User: The target is a VanZ-like domain-containing protein from Phycisphaerae: MNSAHGPLRPLARIAFVLYTTALLTATHWPGFSVSGPIDRTDLVIHCGAFCIWACLFYLARFVGGTCPTRRLIWTGVVGICFAAFDESTQPLFQRVFDWWDLLADCVGVLFGLGLIASARRVWPMFRGDLGS

The starting antibody Fv, numbered sequentially along each chain, is: VH: DVQLQESGPSLVKPSQTLSLTCSVTGDSIFYNSWSWIRKFPGNRLEYMGYVYFGDFADYNPSLKSRISITRDTSKNQYYLDLNSVTTEDTATYYCANIKFYYWGQGTLVTVSA VL: DIVLTQSPATLSVTPGNSVSLSCRASQSVVTVVHWYQQKSHESPRLLIKATSILESGIPSRFSGSGSGTDFTLSINSVETEDFGMYFCQQNLLFTLTFGGGTKLEIK

Predicted starting complex, target first:
């Protein structure tokens, strides 16, 4: 029995697919841009978007099986590869490749890994369980 | 308010190197990618290349053998060097960010003996 | 090699009339272009991005459209401040090219 896959995995996988589709659509739509109070608000958006992506990928449990450390490693590896894929394919849709965007994506993935690691440390304490 | 200003010689002799400076005010050049464009006397615009994060640059293939674009983030400036110029390099040279929202006023450079 | 062909090269118009400027891409993989205006002794300025999106601060008399490889910049009721050069531009992959330009001048 594969208990590592929990009853919430189908929901996490659906959320991940929908989010990834929306993210790719936004990053590849010609002329689409987001503005805000600072000059490079887009970098903050990139960082946050890829942080959320990393968290959803981890929860979706596509790789790494039951081992949380292996899942974190795969989330980081896949996340960096996805960021490179996302940014390097934008010129096909008449958008400019920006190395600063790729850097922000990667920082976002790393920040997501940090949030996951922190959540793992506190989750058992909130439930009062010795295990999960 | 971001402003760009080109500076350099207005006359260069054939076979010499054309060197231009773009001074940026109102923001740091560190957070953007910066390009050079030129307009020939017949009003044709040509993208020349750009410099970006890590001091790397990409160039228009037609110019790749003789162009260099560099930057100095401490002076908030970036530079164009075009080697072995001919009279066909006579143009108005513009600096601009990679997305072309900010442009300099342009500087006419004449290549003539 | 992607070539943007603008026509006409020169367009003479009386203020108050409407005009259309053409830009044709040599390849169908070009699906959008950007439009720039350059007045005498000024730098180019972005008018329309992605074929039809009007840039902030640009008068609504400017509009853009595209069909296939043909792209059009339209100016409804030309004003005296509109005279100058107009360029289309594309940035597919690593090919960043400008059209040859259309000069809009007073008739």
């Amino acid at each position: 029995m594969n208990s590592a896959h929990g009853p919430l995995r189908p929901l996490a996988r659906i959320a991940f697919v929908l989010y990834t589709t929306a993210l790719l659509t936004a990053t590849h739509w010609p002329g689409f841009s987001v503005s805000g109070p600072i000059d490079r608000t887009d970098l903050v958006i990139h960082c946050g978007a890829f942080c959320i992506w990393a968290c959803l990928f981890y929860l979706a449990r596509f790789v790494g099986g039951t081992c949380p450390t292996r899942r974190l490693i795969w989330t980081g590896v896949v996340g960096i590869c996805f960021a490179a894929f996302d940014e390097s394919t934008q010129p096909l849709f008449q958008r400019v490749f920006d190395w600063w965007d790729l850097l922000a994506d990667c920082v976002g993935v790393l920040f997501g890994l940090g949030l996951i690691a922190s959540a793992r440390r506190v989750w058992p304490m909130f439930r009062g369980d010795l295990g999960s | 308010d971001v402003q760009l200003q080109e500076s350099g010689p207005s006359l260069v002799k054939p076979s010499q190197t054309l060197s231009l400076t773009c001074s940026v005010t109102g923001d740091s050049i560190f957070y953007n990618s910066w390009s050079w464009i030129r307009k020939f006397p017949g009003n044709r615009l040509e993208y020349m290349g750009y410099v970006y994060f890590g001091d790397f640059a990409d160039y228009n293939p037609s110019l790749k053998s003789r162009i260099s674009i560099t930057r100095d983030t401490s002076k908030n400036q970036y530079y164009l060097d075009l080697n072995s110029v001919t009279t066909e390099d006579t143009a108005t040279y513009y600096c601009a960010n990679i997305k072309f929202y900010y442009w300099g006023q342009g500087t006419l450079v004449t290549v003539s003996a | 090699d992607i070539v943007l062909t603008q026509s006409p090269a020169t367009l003479s118009v009386t203020p108050g009339n409407s005009v259309s400027l053409s830009c044709r891409a040599s390849q169908s993989v070009v699906t959008v272009v950007h439009w720039y205006q350059q007045k005498s002794h000024e730098s180019p300025r972005l008018l329309i991005k992605a074929t039809s999106i009007l840039e902030s601060g640009i008068p609504s008399r400017f509009s853009g459209s595209g069909s296939g490889t043909d792209f059009t910049l339209s100016i409804n009721s030309v004003e005296t401040e509109d005279f100058g050069m107009y360029f289309c531009q594309q940035n597919l992959l690593f090919t960043l090219t400008f059209g040859g330009g259309t000069k809009l001048e007073i008739k």

Advisor: All structures and binding effects here are inferred by computation, not measured.

User: Is predicted binding lower or higher after heavy-chain F53→W/Y102→F with light-chain T31→I/L93→F?

Advisor: Lower, so the starting design remains the reference. There, heavy-chain F53 rests against target W99 and W100, while heavy-chain Y102 grazes target D39. Light-chain T31 hydrogen-bonds to target Q94, and light-chain L93 meets target P91 and L92. The mutant has no reliable pose, so losing threonine's hydroxyl is only one possible cause.

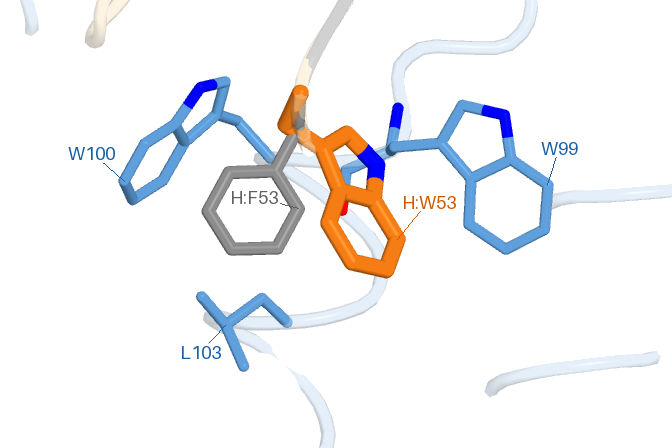
Heavy-chain F53→W on the reference pose, with the old side chain gray, the new one orange, and target W99, W100 and L103 blue. In every panel, a dashed line is a polar contact in that particular model; the text counts only contacts that most of the models share.

User: Could light-chain V32→K boost predicted binding?

Advisor: No, it likely reduces it. This CDR-L1 valine sits against target P30 and Q94, with a backbone hydrogen bond to the latter. The mutant cannot be placed confidently, but a long, charged lysine plausibly fits poorly here.

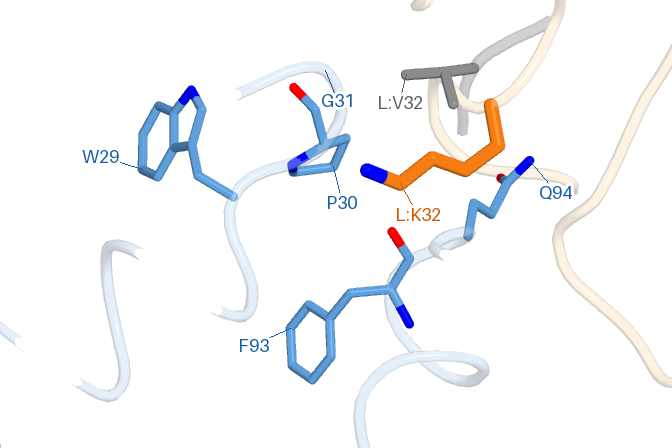
Light-chain V32→K on the reference pose, near target P30, G31 and Q94.

User: Should light-chain L92→I be avoided?

Advisor: Not necessarily; it is predicted to be about neutral, and the reference stays. Both isomers contact target L92 and Q94 from CDR-L3, suggesting that either branching pattern fits.

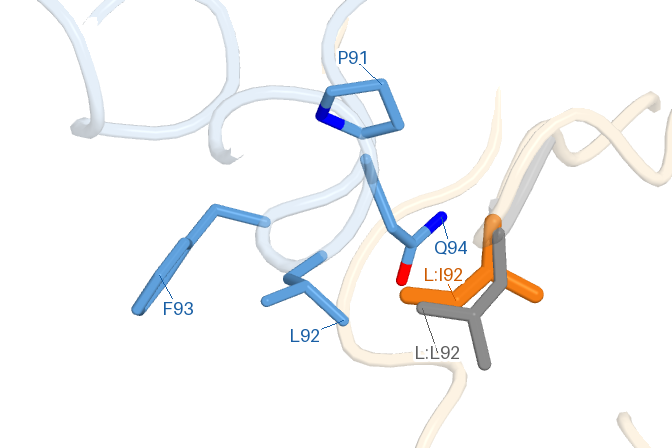
Light-chain L92→I beside target L92 and Q94.

User: How does heavy-chain D27→Y/F30→L/S33→R with light-chain L93→V change predicted affinity?

Advisor: It probably lowers it. In the reference's CDR-H1, D27 lies near the like-charged target D39, F30 leans on target W100, and S33 skims target D98. Shrinking heavy-chain F30 and light-chain L93 may cost hydrophobic contact, but the new arrangement is uncertain and no mutation is isolated.

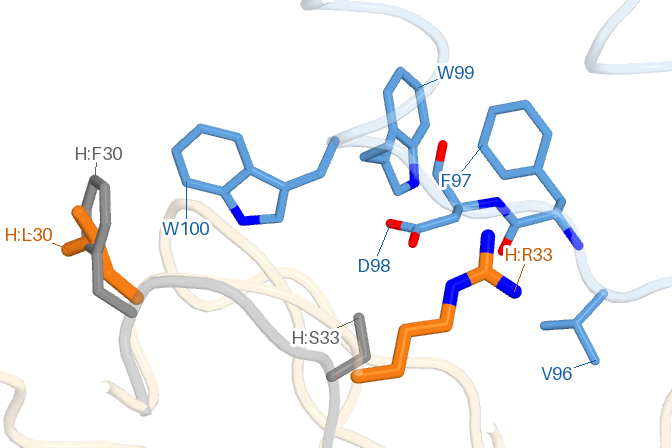
Heavy-chain F30→L/S33→R on the reference pose, near target D98, W99 and W100.

User: Is modelled binding lower or higher after heavy-chain N32→K/Y50→G?

Advisor: Lower. Heavy-chain N32 only brushes target D39, R40 and W100, as heavy-chain Y50 does target F97. These faint contacts do not explain the drop, and the mutant yields no dependable pose.

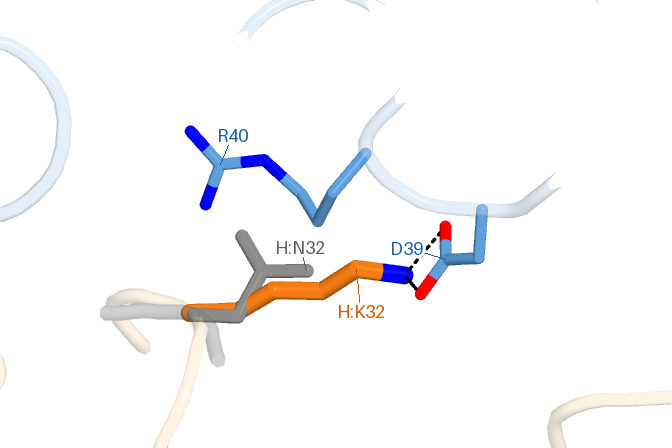
Heavy-chain N32→K beside target D39 and R40.

User: Could heavy-chain Y52→S/F53→Y boost predicted binding?

Advisor: No, it likely weakens it. Both original CDR-H2 rings lie against target W99, and heavy-chain F53 also reaches target W100. Serine offers less nonpolar surface and tyrosine adds a hydroxyl. Either might matter, though the new contacts are unresolved.

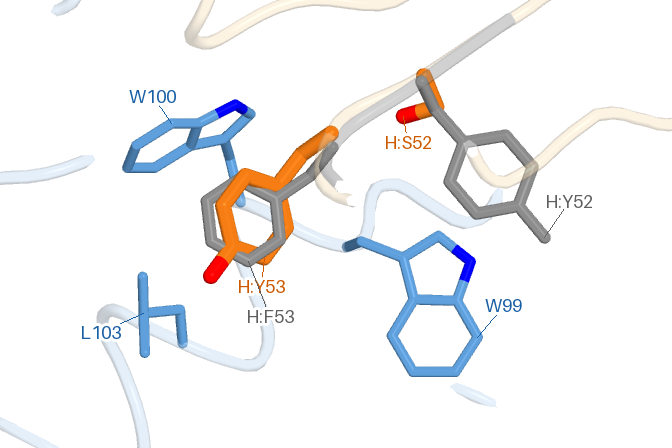
Heavy-chain Y52→S/F53→Y on the reference pose, near target W99 and W100.

User: Should light-chain A50→Y be avoided?

Advisor: Yes, predicted binding drops. This CDR-L2 alanine just reaches target P30 and G31. There may be too little room for a ring, although no trustworthy pose confirms that.

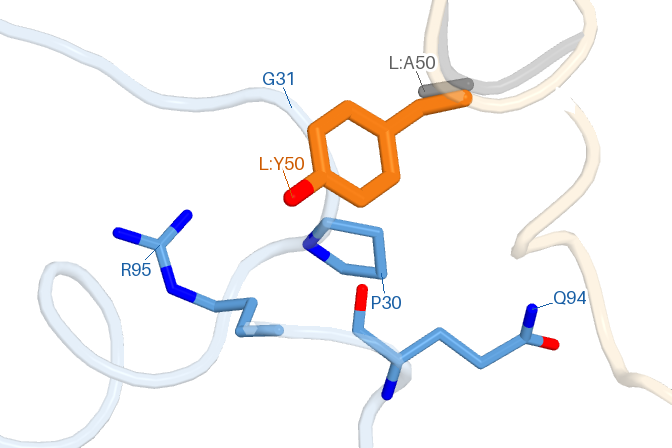
Light-chain A50→Y on the reference pose, near target P30 and G31.

User: How does heavy-chain Y31→F/F100→Y change computed affinity?

Advisor: It probably raises it, and this mutant becomes the reference. Heavy-chain F31 keeps the backbone hydrogen bond to target R40 and the contact with target W100. In CDR-H3, where F100 has no consistent partner, Y100 lies against target R40 and hydrogen-bonds to it and to target D42.

Heavy-chain K99 also gains salt bridges to target D98 and D101, and light-chain N91 a hydrogen bond to the backbone of target Q94. The added hydroxyl is a plausible cause, but the two mutations are not tested separately.

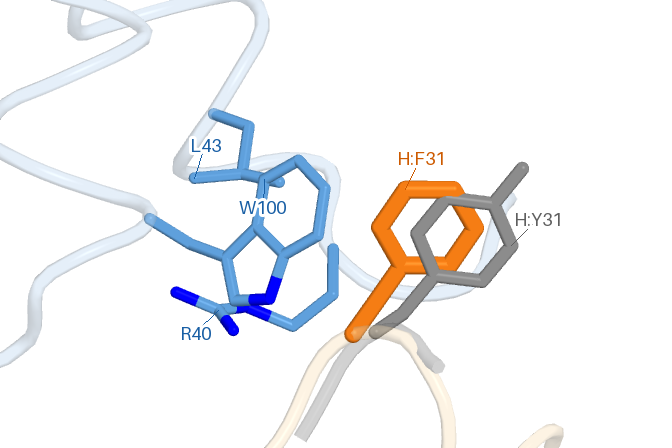
Heavy-chain Y31→F among target R40, L43 and W100.

User: Is predicted binding lower or higher after light-chain L93→Y?

Advisor: Much lower. The leucine nestles against target P91 and L92, and its backbone hydrogen-bonds to that of P91. The mutant has no convincing placement; perhaps the larger ring prevents this close approach.

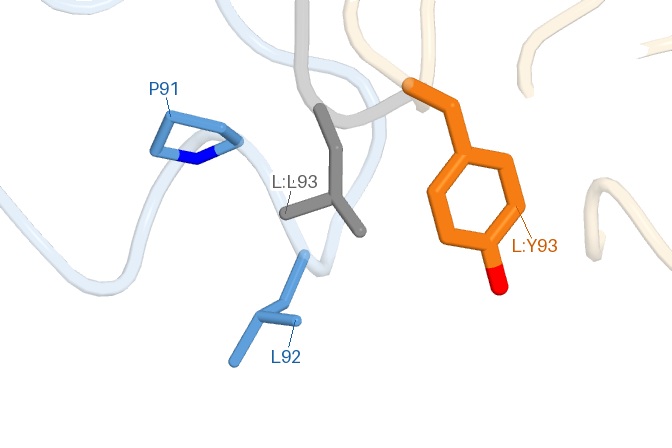
Light-chain L93→Y on the reference pose, beside target P91 and L92.

User: Could heavy-chain D27→R/Y52→P with light-chain L92→Y/F94→S boost modelled binding?

Advisor: Yes, it likely does, and all four mutations enter the reference. Heavy-chain R27 replaces a like-charge pairing with a salt bridge to target D39, while heavy-chain P52 preserves contact with target W99. Light-chain Y92 still meets target L92 and Q94, adding a backbone hydrogen bond to the latter. Light-chain S94 gives up packing against target P91, only grazing it and R95. The charge reversal makes chemical sense, but its share is unknown.

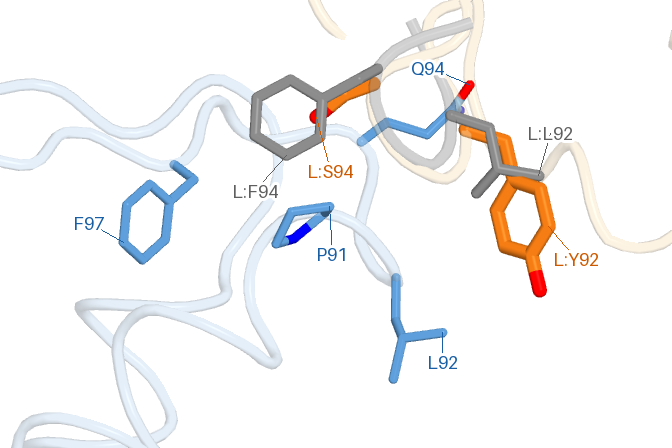
Light-chain L92→Y/F94→S near target P91, L92 and Q94.

User: Should light-chain K49→R/I53→M be avoided?

Advisor: Yes, predicted binding drops sharply. Light-chain framework position 49 loses a faint contact with target S33, and light-chain position 53 shifts from target G31 to P30. Heavy-chain Y100 loses its packing against target R40 and its hydrogen bond to target D42, while light-chain V32 leaves target P30. These losses may outweigh gains such as heavy-chain F31 reaching target L43.

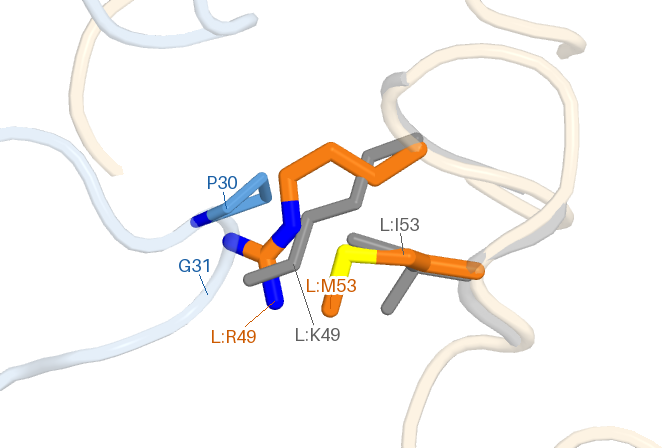
Light-chain K49→R/I53→M near target P30 and G31, with the reference overlaid on the mutant's pose.

User: How does heavy-chain D58→F change predicted affinity?

Advisor: It probably raises it, making this the new reference. The CDR-H2 aspartate has no stable partner, whereas phenylalanine settles against target W99, plausibly burying more of its indole ring. Heavy-chain Y50 gains a hydrogen bond to target W99, and a backbone hydrogen bond to target W100 passes from heavy-chain F30 to P52. Heavy-chain Y100 loses its bond to target D42, so that bond appears dispensable.

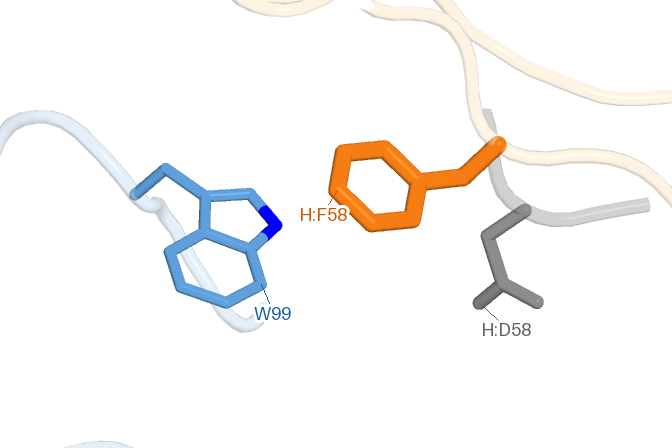
Heavy-chain D58→F beside target W99, with the earlier design overlaid on the mutant's pose.

User: Is computed binding lower or higher after heavy-chain F53→Y with light-chain I53→V/Y92→G/L93→D?

Advisor: Far lower. Heavy-chain Y53 keeps target W100 but loses W99, and light-chain V53 no longer holds target G31. Light-chain G92 retains only glancing contacts, while light-chain D93 loses both the packing and the backbone hydrogen bond to target P91. Widespread loss of nonpolar contact is a likely reason.

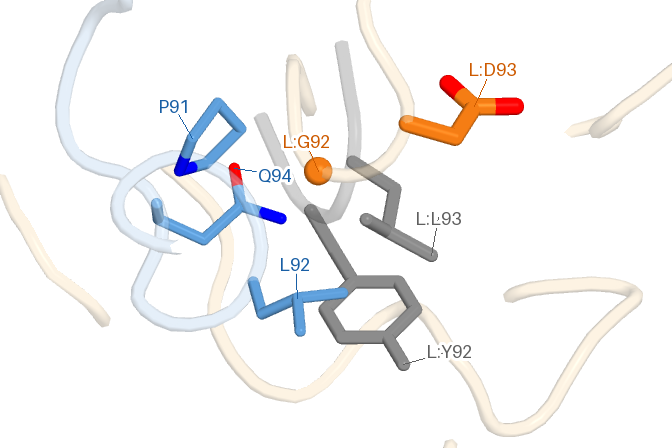
Light-chain Y92→G/L93→D beside target P91, L92 and Q94.

User: Could heavy-chain R27→W/N32→I/K99→Y with light-chain L93→V boost predicted binding?

Advisor: No, it likely reduces it greatly. The mutations remove the positive charges pairing heavy-chain R27 with target D39 and heavy-chain K99 with target D98 and D101. They also shorten light-chain L93 and replace the lightly engaged heavy-chain N32. Lost salt bridges could contribute, but the mutant's pose is uncertain.

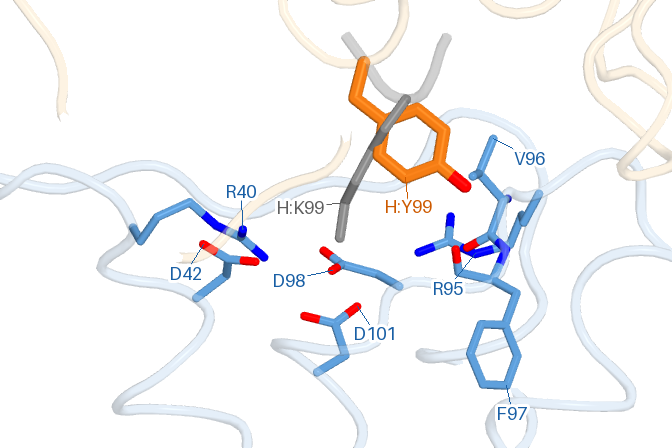
Heavy-chain K99→Y on the reference pose, near target R40, V96, D98 and D101.

User: Should light-chain L93→G be avoided?

Advisor: Yes, predicted binding falls steeply, and no reliable pose emerges. Glycine could still form a backbone hydrogen bond to target P91, so the leucine side chain probably matters, by covering target P91 and L92 or by steadying its own loop.

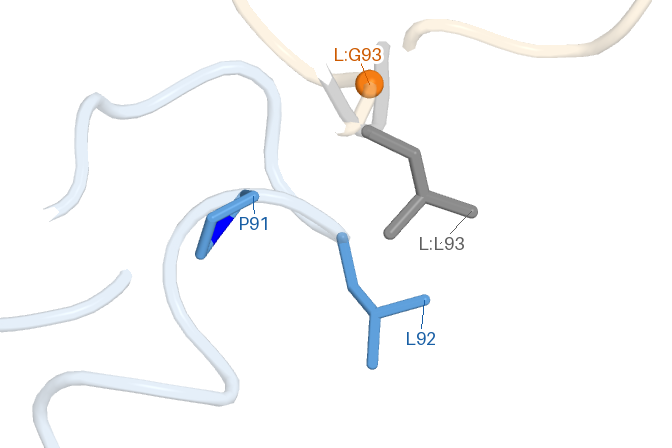
Light-chain L93→G on the reference pose, beside target P91 and L92.

User: Which design comes out best, and what does this target want?

Advisor: The best carries heavy-chain D27→R/Y31→F/Y52→P/D58→F/F100→Y and light-chain L92→Y/F94→S. It is predicted to bind far better than the start, with a confidently modelled interface.

Its sequence is: VH: DVQLQESGPSLVKPSQTLSLTCSVTGRSIFFNSWSWIRKFPGNRLEYMGYVPFGDFAFYNPSLKSRISITRDTSKNQYYLDLNSVTTEDTATYYCANIKYYYWGQGTLVTVSA VL: DIVLTQSPATLSVTPGNSVSLSCRASQSVVTVVHWYQQKSHESPRLLIKATSILESGIPSRFSGSGSGTDFTLSINSVETEDFGMYFCQQNYLSTLTFGGGTKLEIK

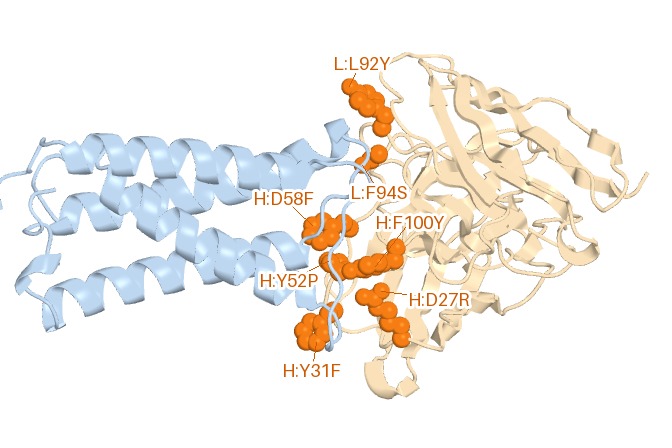
The whole final complex, with the target pale blue, the binder pale orange, and side chains that differ from the start as orange spheres.

The predictions favor nonpolar rings around target W99 and W100, supplied by heavy-chain F30, F31, P52, F53 and F58, of which only F58 is tested alone. They also favor positive heavy-chain R27 and K99 opposite target D39, D98 and D101, and a hydrogen-bonding heavy-chain Y100 beside target R40.

On the light chain, they favor compact V32 and A50 near target P30, I53 against target G31, and leucine at 93 against target P91 and L92. Light-chain position 92 appears more tolerant, accommodating leucine, isoleucine or tyrosine. They argue against lysine at light-chain 32, tyrosine at light-chain 50, the light-chain K49→R/I53→M pair, and especially replacing light-chain L93, where both tyrosine and glycine are predicted to weaken binding greatly.